Side-chain swaps in a nanobody against a PRD domain-containing protein

The target was a PRD domain-containing protein from Vagococcus acidifermentans.

Target sequence: MISNERRGIVDVHTQKAEILTNSPDREALEKTMSFIDGLLSEKDIKPTPVQYVVMMNHVNEMIKRSITQDRLPEFDLEMFADVSEESLGMAMQVVECIGKLSEEEGYLLSIHFETAKNN

Starting nanobody, numbered sequentially along the chain: QVQLVESGGGLVQTGDSLRLSCAASGRLASALDMGWFRQAPGKERELVAAIRFIGGSTYYADFAKGRFTISRDNAKNMLYLRMSSLKPEDTAVYYCAAVPPDLPPQYWDELAYWGQGTQVTVSS

Backbone model:
């Protein structure tokens, strides 16, 4: 539920803890975020703390879909033509790391990498 | 990398309707969640409505339900807000916002791309 009650800065430390606590597979989430940390370091990409929390939340949603097999609907992949090959490549590696995900998951995740890359 | 340009604001009378438009351009513009915020003088900016890129689901603040309609045209990268039954308390600068997918609303102020805003003034 989206709420109009908040405009302030959210405590990212608390939010990370909540995502982990509520994850259906905390081990998979931790493993995947560790993998992402390596990719970010390798490419010298430095997300802000808030960008990192948002990415972590998105990865947790990917893990949920991997478990439930509620696949994303098809969408027009040409809408992602402006995403760099680097960001898409990183995202596809994460899709492979999680497993049991459709290609569309990589395109959505790539937005998060591209956003952080442009800091 | 994303540019947002609002238009369609102006001075209207109580009870009038108005449609705001937001043109999105630049890298990533085609694949973002989008929304409208407003800020009245002396008040904090508040979410009006949002629409998700995937699935097109919408959210409305309580004050907007039944009066405002958010929509988007992905082919043109346009976001719209149709406002009806306008009241003086709707007077504000209205901002278009765009964010990466799956961003919880509490983070929009920090991570959104923002337009410059369009003034809506509703006279009694």
């Amino acid at each position: 539920m989206i709420s109009n009650e908040r405009r302030g800065i959210v405590d990212v430390h608390t939010q990370k803890a909540e995502i982990l606590t509520n994850s259906p597979d905390r081990e998979a989430l931790e493993k995947t975020m560790s993998f992402i940390d390596g990719l970010l370091s390798e490419k010298d990409i430095k997300p802000t703390p808030v960008q990192y929390v948002v990415m972590m939340n998105h990865v947790n949603e990917m893990i949920k879909r991997s478990i439930t097999q509620d696949r994303l609907p098809e969408f027009d992949l040409e809408m992602f033509a402006d995403v760099s090959e680097e960001s898409l490549g990183m995202a596809m590696q994460v899709v492979e790391c999680i497993g049991k995900l459709s290609e569309e998951e990589g395109y959505l995740l790539s937005i998060h990498f591209e956003t952080a890359k442009n800091n | 990398q994303v540019q947002l340009v609002e238009s369609g604001g102006g001075l209207v009378q109580t009870g009038d309707s108005l449609r705001l438009s937001c043109a999105a351009s630049g890298r990533l513009a085609s694949a973002l969640d989008m929304g409208w915020f407003r800020q009245a003088p002396g008040k904090e900016r508040e979410l009006v409505a949002a629409i998700r890129f995937i699935g097109g689901s919408t959210y409305y603040a309580d004050f907007a339900k039944g009066r405002f309609t958010i929509s988007r045209d992905n082919a043109k990268n346009m976001l719209y807000l149709r406002m009806s039954s306008l009241k003086p308390e709707d007077t504000a600068v209205y901002y278009c916002a765009a964010v990466p997918p799956d961003l919880p609303p509490q983070y929009w102020d920090e991570l959104a791309y923002w337009g410059q805003g369009t003034q809506v003034t509703v006279s009694s």

Nothing here was measured: every structure and every effect on binding is a prediction.

The first candidate combined Arg52→Asn and Tyr59→Leu in the binder's CDR2 loop with Pro104→Thr in CDR3. It ranked about level with the starting design, which was kept. Positions 52 and 59 made no lasting contact before or after, and threonine at 104 only grazed target Asn57, as proline had. These swaps apparently left the interface with little to gain or lose.

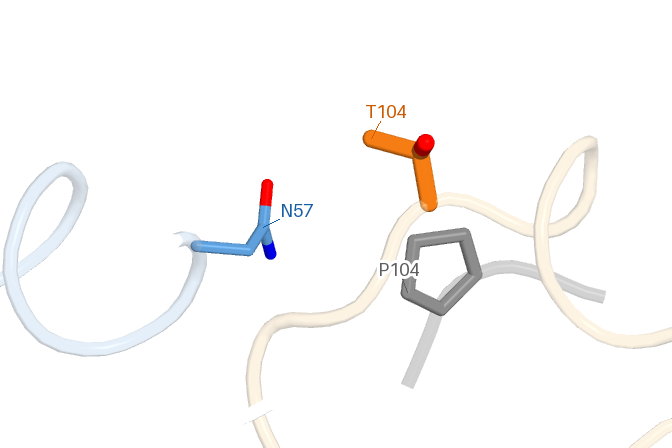
Pro104→Thr beside target Asn57, with the old side chain in gray, the new one in orange and the target residue in blue. These views use one predicted model apiece and draw its polar contacts as dashes; the discussion ignores those that don't recur across predictions.

Ser30→Gly in CDR1, together with Phe53→Tyr and Tyr59→Leu in CDR2, was disfavored by the calculation. Binder Phe53 had rested against a hydrophobic patch formed by target Met79, Phe80 and Leu108, with binder Ser30 just reaching Met79. A tyrosine hydroxyl may be costly to bury there, and glycine can loosen a loop. However, this candidate could not be placed reliably on the target, and no single swap could be blamed.

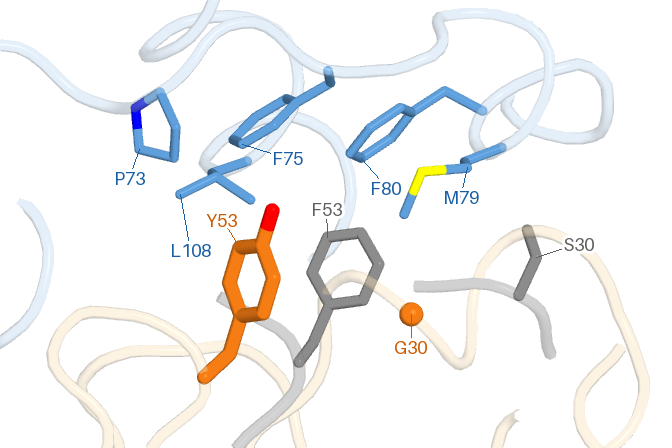
Phe53→Tyr and Ser30→Gly, with target Pro73, Phe75, Met79, Phe80 and Leu108.

With Ala50→Arg alone, in CDR2, computed binding went down. The alanine had no stable contact with the target, and the arginine variant gave no trustworthy model of the complex, so the contacts do not explain the loss. Possibly a long, charged side chain disturbed the binder's own loops.

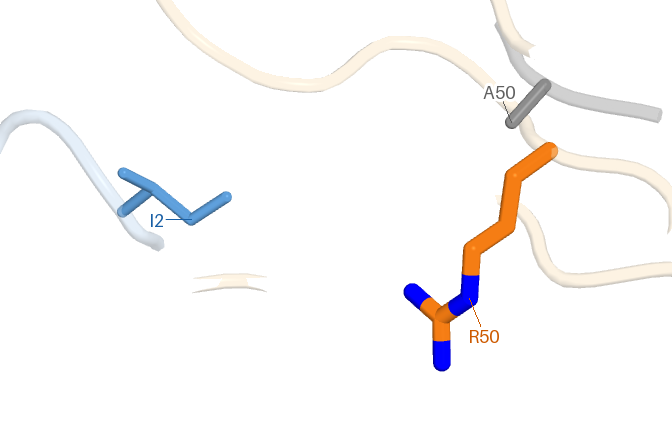
Ala50→Arg, with target Ile2.

Asp109→Glu in CDR3 left computed binding essentially unchanged and was not adopted. The aspartate had formed a salt bridge with target Arg7, whereas glutamate, with the same charge on a longer arm, found no regular partner. That bridge therefore seemed to be worth little, as is common for charge pairs exposed to water.

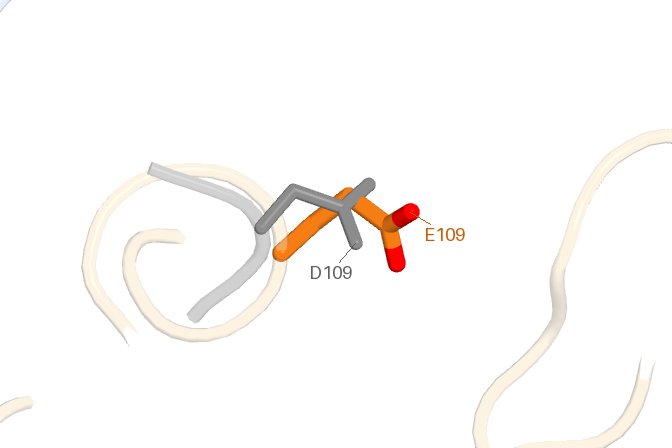
Asp109→Glu, with the old binder laid onto the new pose and no target residue near enough to draw.

The next candidate carried Pro101→Lys in CDR3 and ranked far worse than the start. The proline had lain against target Leu108 and Ile111 while its backbone hydrogen-bonded to target His112. No dependable binding arrangement emerged with lysine. A flexible, charged chain was probably a poor substitute for a compact, nonpolar ring on this hydrophobic helix face.

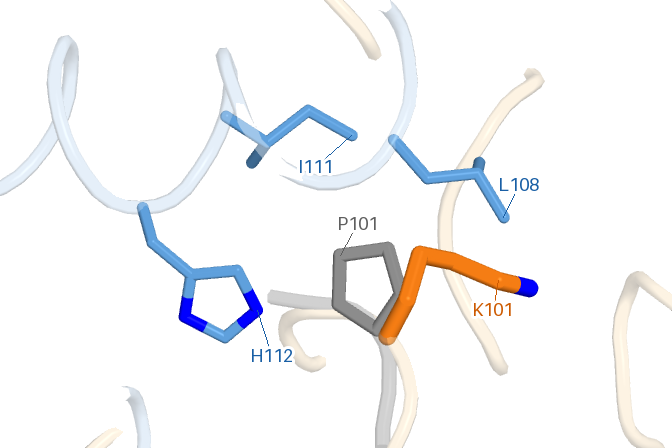
Pro101→Lys, with target Leu108, Ile111 and His112.

One swap in each loop, Ser30→Ile, Phe53→His and Asp102→Tyr, produced a candidate that the calculation disfavored. Binder Asp102 had hydrogen-bonded to target His58 and, through its backbone, to target Asn57. Tyrosine removed the charge at this polar site, while histidine put a more polar ring where binder Phe53 had met the hydrophobic patch. Either could have hurt, but the modelled complex was too uncertain to show new contacts.

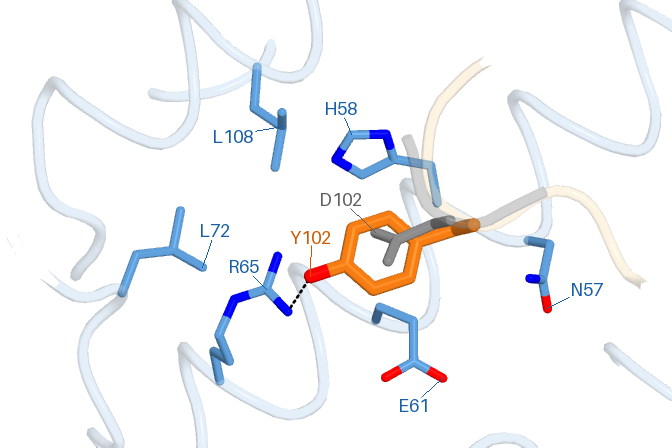
Asp102→Tyr, with target Asn57, His58, Glu61, Arg65, Leu72 and Leu108.

Pro100→Ser in CDR3 sent computed binding sharply up, and this candidate became the best design so far. The residue itself did little at the interface: proline had brushed target Ile111, His112 and Thr115, and serine brushed Val54, His112 and Thr115. The binder shifted, however, and its Asp102 gained packing against target Leu108 while giving up the backbone hydrogen bond to target Asn57. Proline restricts backbone geometry, so a reasonable inference is that serine let CDR3 settle into a better fit.

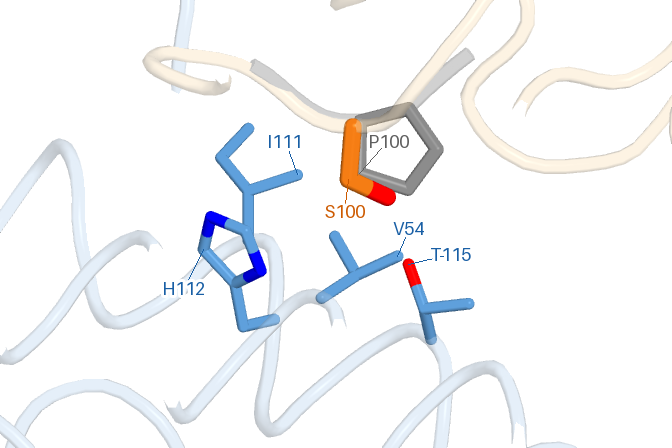
Pro100→Ser, with target Val54, Ile111, His112 and Thr115.

On the Ser100 design, Asp109→Tyr in CDR3 was strongly disfavored by the calculation. The aspartate no longer had a steady partner, and tyrosine only skimmed target Ser3. The binder moved, losing hydrogen bonds from its Pro101 backbone to target His112 and from its Glu110 to target Gln15, although its Tyr107 gained one to Gln15. The bulky ring may have done its harm indirectly, by displacing the loop.

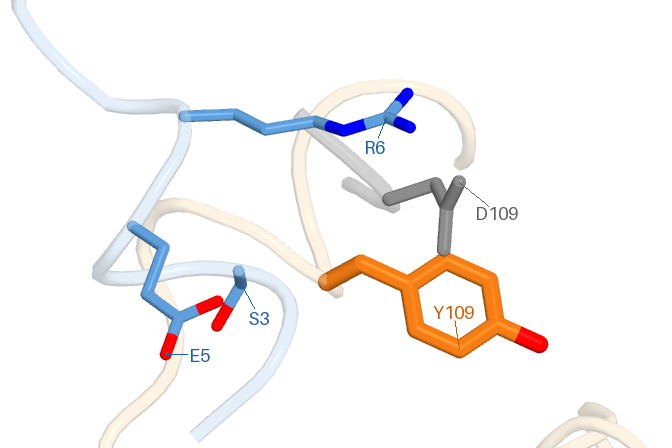
Asp109→Tyr, with target Ser3, Glu5 and Arg6.

Made by itself on the Ser100 design, Asp102→Tyr ranked far worse. Here the aspartate had hydrogen-bonded to target His58 and formed a salt bridge with target Arg65, which presumably offset the nearby negative charge of target Glu61. Tyrosine retained only the packing against target Leu108, and the repositioned binder also lost its hydrogen bonds to target His112 and Gln15. A large neutral ring seemed unable to replace a small acid in this polar network.

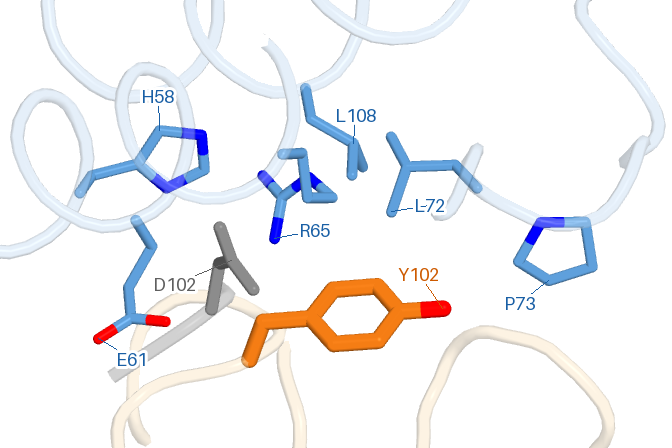
Asp102→Tyr, with target His58, Glu61, Arg65, Leu72, Pro73 and Leu108.

Leu28→Thr in CDR1 came with Phe53→Leu and Gly55→Asp in CDR2. The ranking hardly moved, and the Ser100 design stayed in place. Position 28 traded packing on target Glu114 for packing on Val83 and Ile111 and a backbone hydrogen bond to Asp82. Binder Leu53 kept target Met79 but lost Phe80, and binder Asp55 scarcely reached target Pro73. As the binder shifted, CDR1 gained contacts and CDR3 lost some, so the effects may have cancelled.

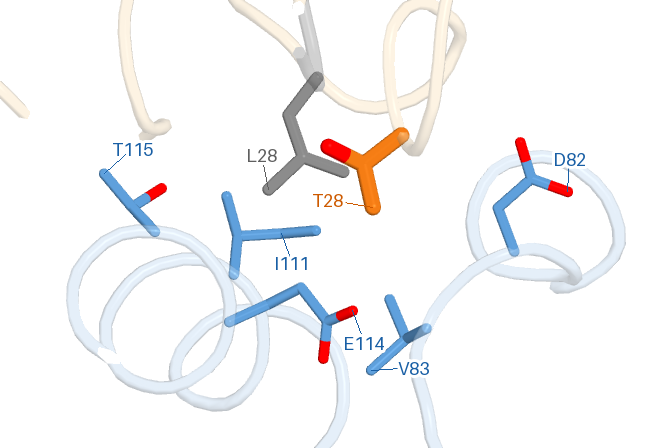
Leu28→Thr, with target Asp82, Val83, Ile111, Glu114 and Thr115.

Computed binding went down with Asp102→Glu in CDR3. Glutamate preserved the hydrogen bond to target His58 and the salt bridge with target Arg65, but the binder moved, and its Glu110 lost the hydrogen bond to target Gln15. Other contacts were gained, so the cause was not obvious. Taken with the tyrosine result, this suggested that the site was sensitive to side-chain length and that charge alone was not enough.

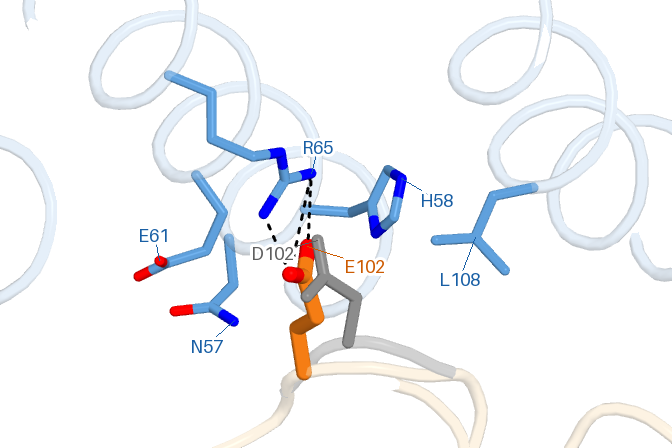
Asp102→Glu, with target Asn57, His58, Glu61, Arg65 and Leu108.

Tyr107→Phe, which removed a single hydroxyl from CDR3, ranked worse than the best design so far. Tyrosine had made only glancing contact with target Gln15 and Asn57, whereas phenylalanine packed against Gln15. Those contacts do not account for the decline, though a hydroxyl may suit the neighborhood of two polar amides better than a bare ring does.

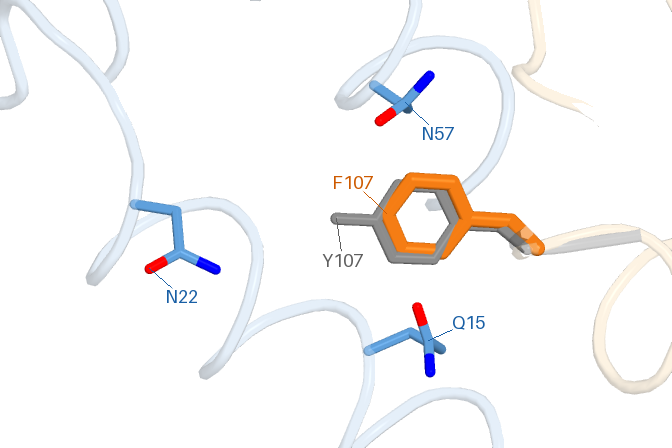
Tyr107→Phe, with target Gln15, Asn22 and Asn57.

The next candidate joined Leu28→Phe in CDR1, Gly55→Arg in CDR2 and Asp109→Asn in CDR3. The calculation favored it, and all three swaps were carried forward. Leucine at 28 had packed only against target Glu114, while the broader phenylalanine also covered the hydrophobic Val83 and Ile111. Glycine at 55 had hardly met target Pro73, but arginine lay against it, formed a salt bridge with target Asp70 and hydrogen-bonded to the backbone of target Arg71. Binder Asn109 merely brushed target Arg7. The new contacts at 28 and 55 both offered plausible explanations, but their contributions could not be separated.

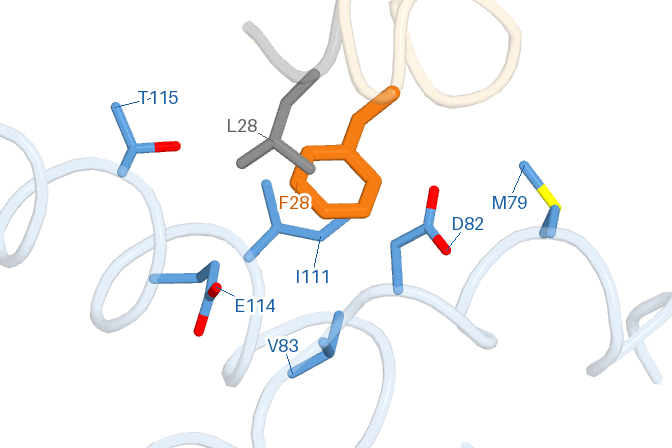
Leu28→Phe, with target Met79, Asp82, Val83, Ile111, Glu114 and Thr115.

Two reversions, Phe28→Leu and Arg55→Gly, were then combined with Ser100→Leu, and computed binding fell. Position 28 withdrew from target Val83 and Ile111, and position 55 lost its links to target Asp70 and Arg71. Leucine at 100 packed against target Val54, His112 and Thr115, more contact than serine had made, yet this did not make up the difference. Whether that leucine was itself harmful remained open.

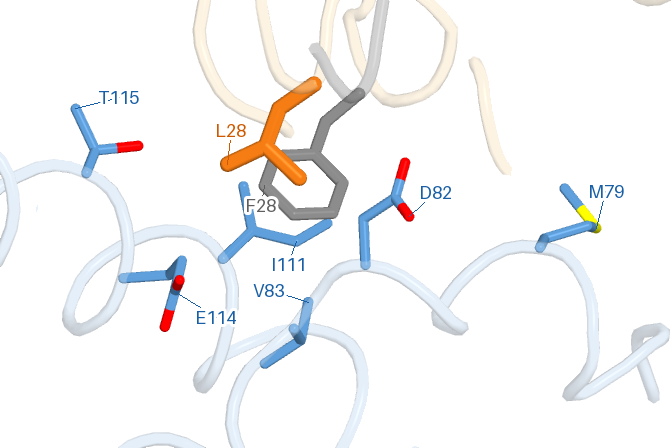
Phe28→Leu, with target Met79, Asp82, Val83, Ile111, Glu114 and Thr115.

A candidate with Ser30→Arg in CDR1, Phe53→Tyr in CDR2 and Tyr113→Phe in CDR3 ranked worse. Arginine at 30, like serine, only grazed target Met79. Tyrosine at 53 held on to Met79 but lost target Phe75 and Leu108, and phenylalanine at 113 gave up both a hydrogen bond and packing with target Arg6. Binder Arg55 also slipped from target Arg71 and Pro73 and came near the like-charged Arg65. Any of these changes could have contributed.

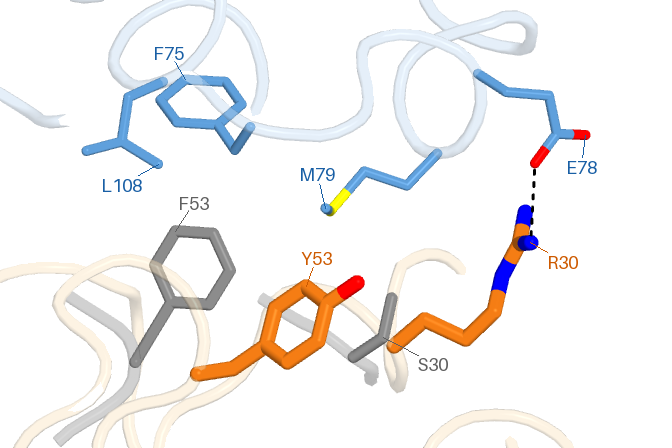
Phe53→Tyr and Ser30→Arg, with target Phe75, Glu78, Met79 and Leu108.

When Asp102→Tyr was made on the design carrying Phe28 and Arg55, computed binding dropped steeply. This time the ring packed against target His58 and Glu61, and the residue hydrogen-bonded to target Arg65 and, through its backbone, to Asn57. The salt bridge to Arg65 and the hydrogen bond to His58 were gone, however, and binder Pro104 and Tyr107 lifted away from Asn57. Even a well-connected tyrosine appeared to be no substitute for the short, charged aspartate.

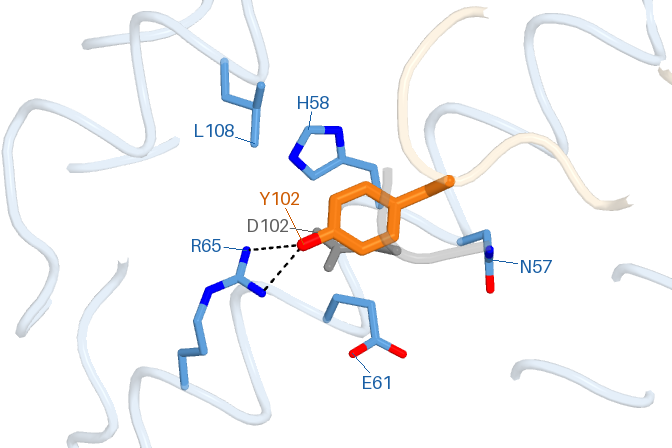
Asp102→Tyr, with target Asn57, His58, Glu61, Arg65 and Leu108.

Leu103→Gln in CDR3 ranked better than the best design so far and was kept. Leucine had simply leaned on target Asn57. Glutamine packed against both Val54 and Asn57 of that helix and hydrogen-bonded to Asn57 and to the Val54 backbone. Its amide probably suited this partly polar surface because it could bond where leucine could only touch, outweighing the packing lost by binder Tyr107 on Asn57 and by binder Leu111 on target Val50.

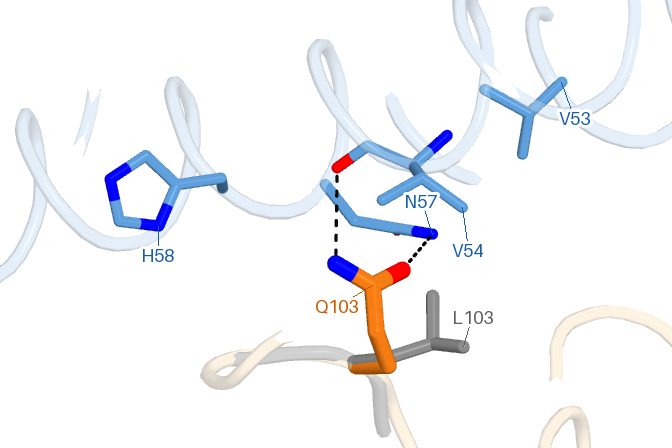
Leu103→Gln, with target Val53, Val54, Asn57 and His58.

This candidate was the best overall, carrying Leu28→Phe, Gly55→Arg, Pro100→Ser, Leu103→Gln and Asp109→Asn. It ranked far better than the starting design, and its interface was predicted with confidence.

Final sequence: QVQLVESGGGLVQTGDSLRLSCAASGRFASALDMGWFRQAPGKERELVAAIRFIRGSTYYADFAKGRFTISRDNAKNMLYLRMSSLKPEDTAVYYCAAVSPDQPPQYWNELAYWGQGTQVTVSS

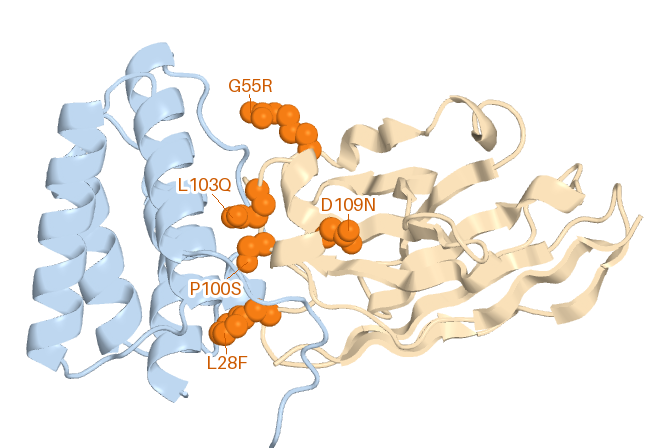
The whole final complex, with the target in pale blue, the binder in pale orange and the side chains that differ from the start as orange spheres.

The predictions favored a binder whose CDR3 met the target helix running from Val50 to Arg65 with well-sized polar groups. The clearest requirement was aspartate at binder position 102, facing target His58 and Arg65. Glutamine at 103 added hydrogen bonds at target Val54 and Asn57, and serine in place of proline at 100 brought a large gain, probably through loop shape. Around them, binder Tyr107 and Glu110 hydrogen-bonded to target Glu18 and Gln15, respectively, and binder Leu111 covered target Val53 and Val54.

In the other loops, the favored design paired hydrophobic packing with complementary charge. Binder Phe28 lay over target Val83 and Ile111, Phe53 over target Phe75 and Met79, and Ile54 over target Leu72 and Pro73, while binder Arg27 and Arg55 formed salt bridges with target Glu114 and Asp70, respectively. Support for Phe28 and Arg55 came only from combined swaps.

The calculations argued against tyrosine or glutamate at binder position 102, lysine in place of Pro101, tyrosine at 109, arginine at 50 and removal of the Tyr107 hydroxyl. More polar rings at 53 appeared only in disfavored candidates, though they were never tested alone.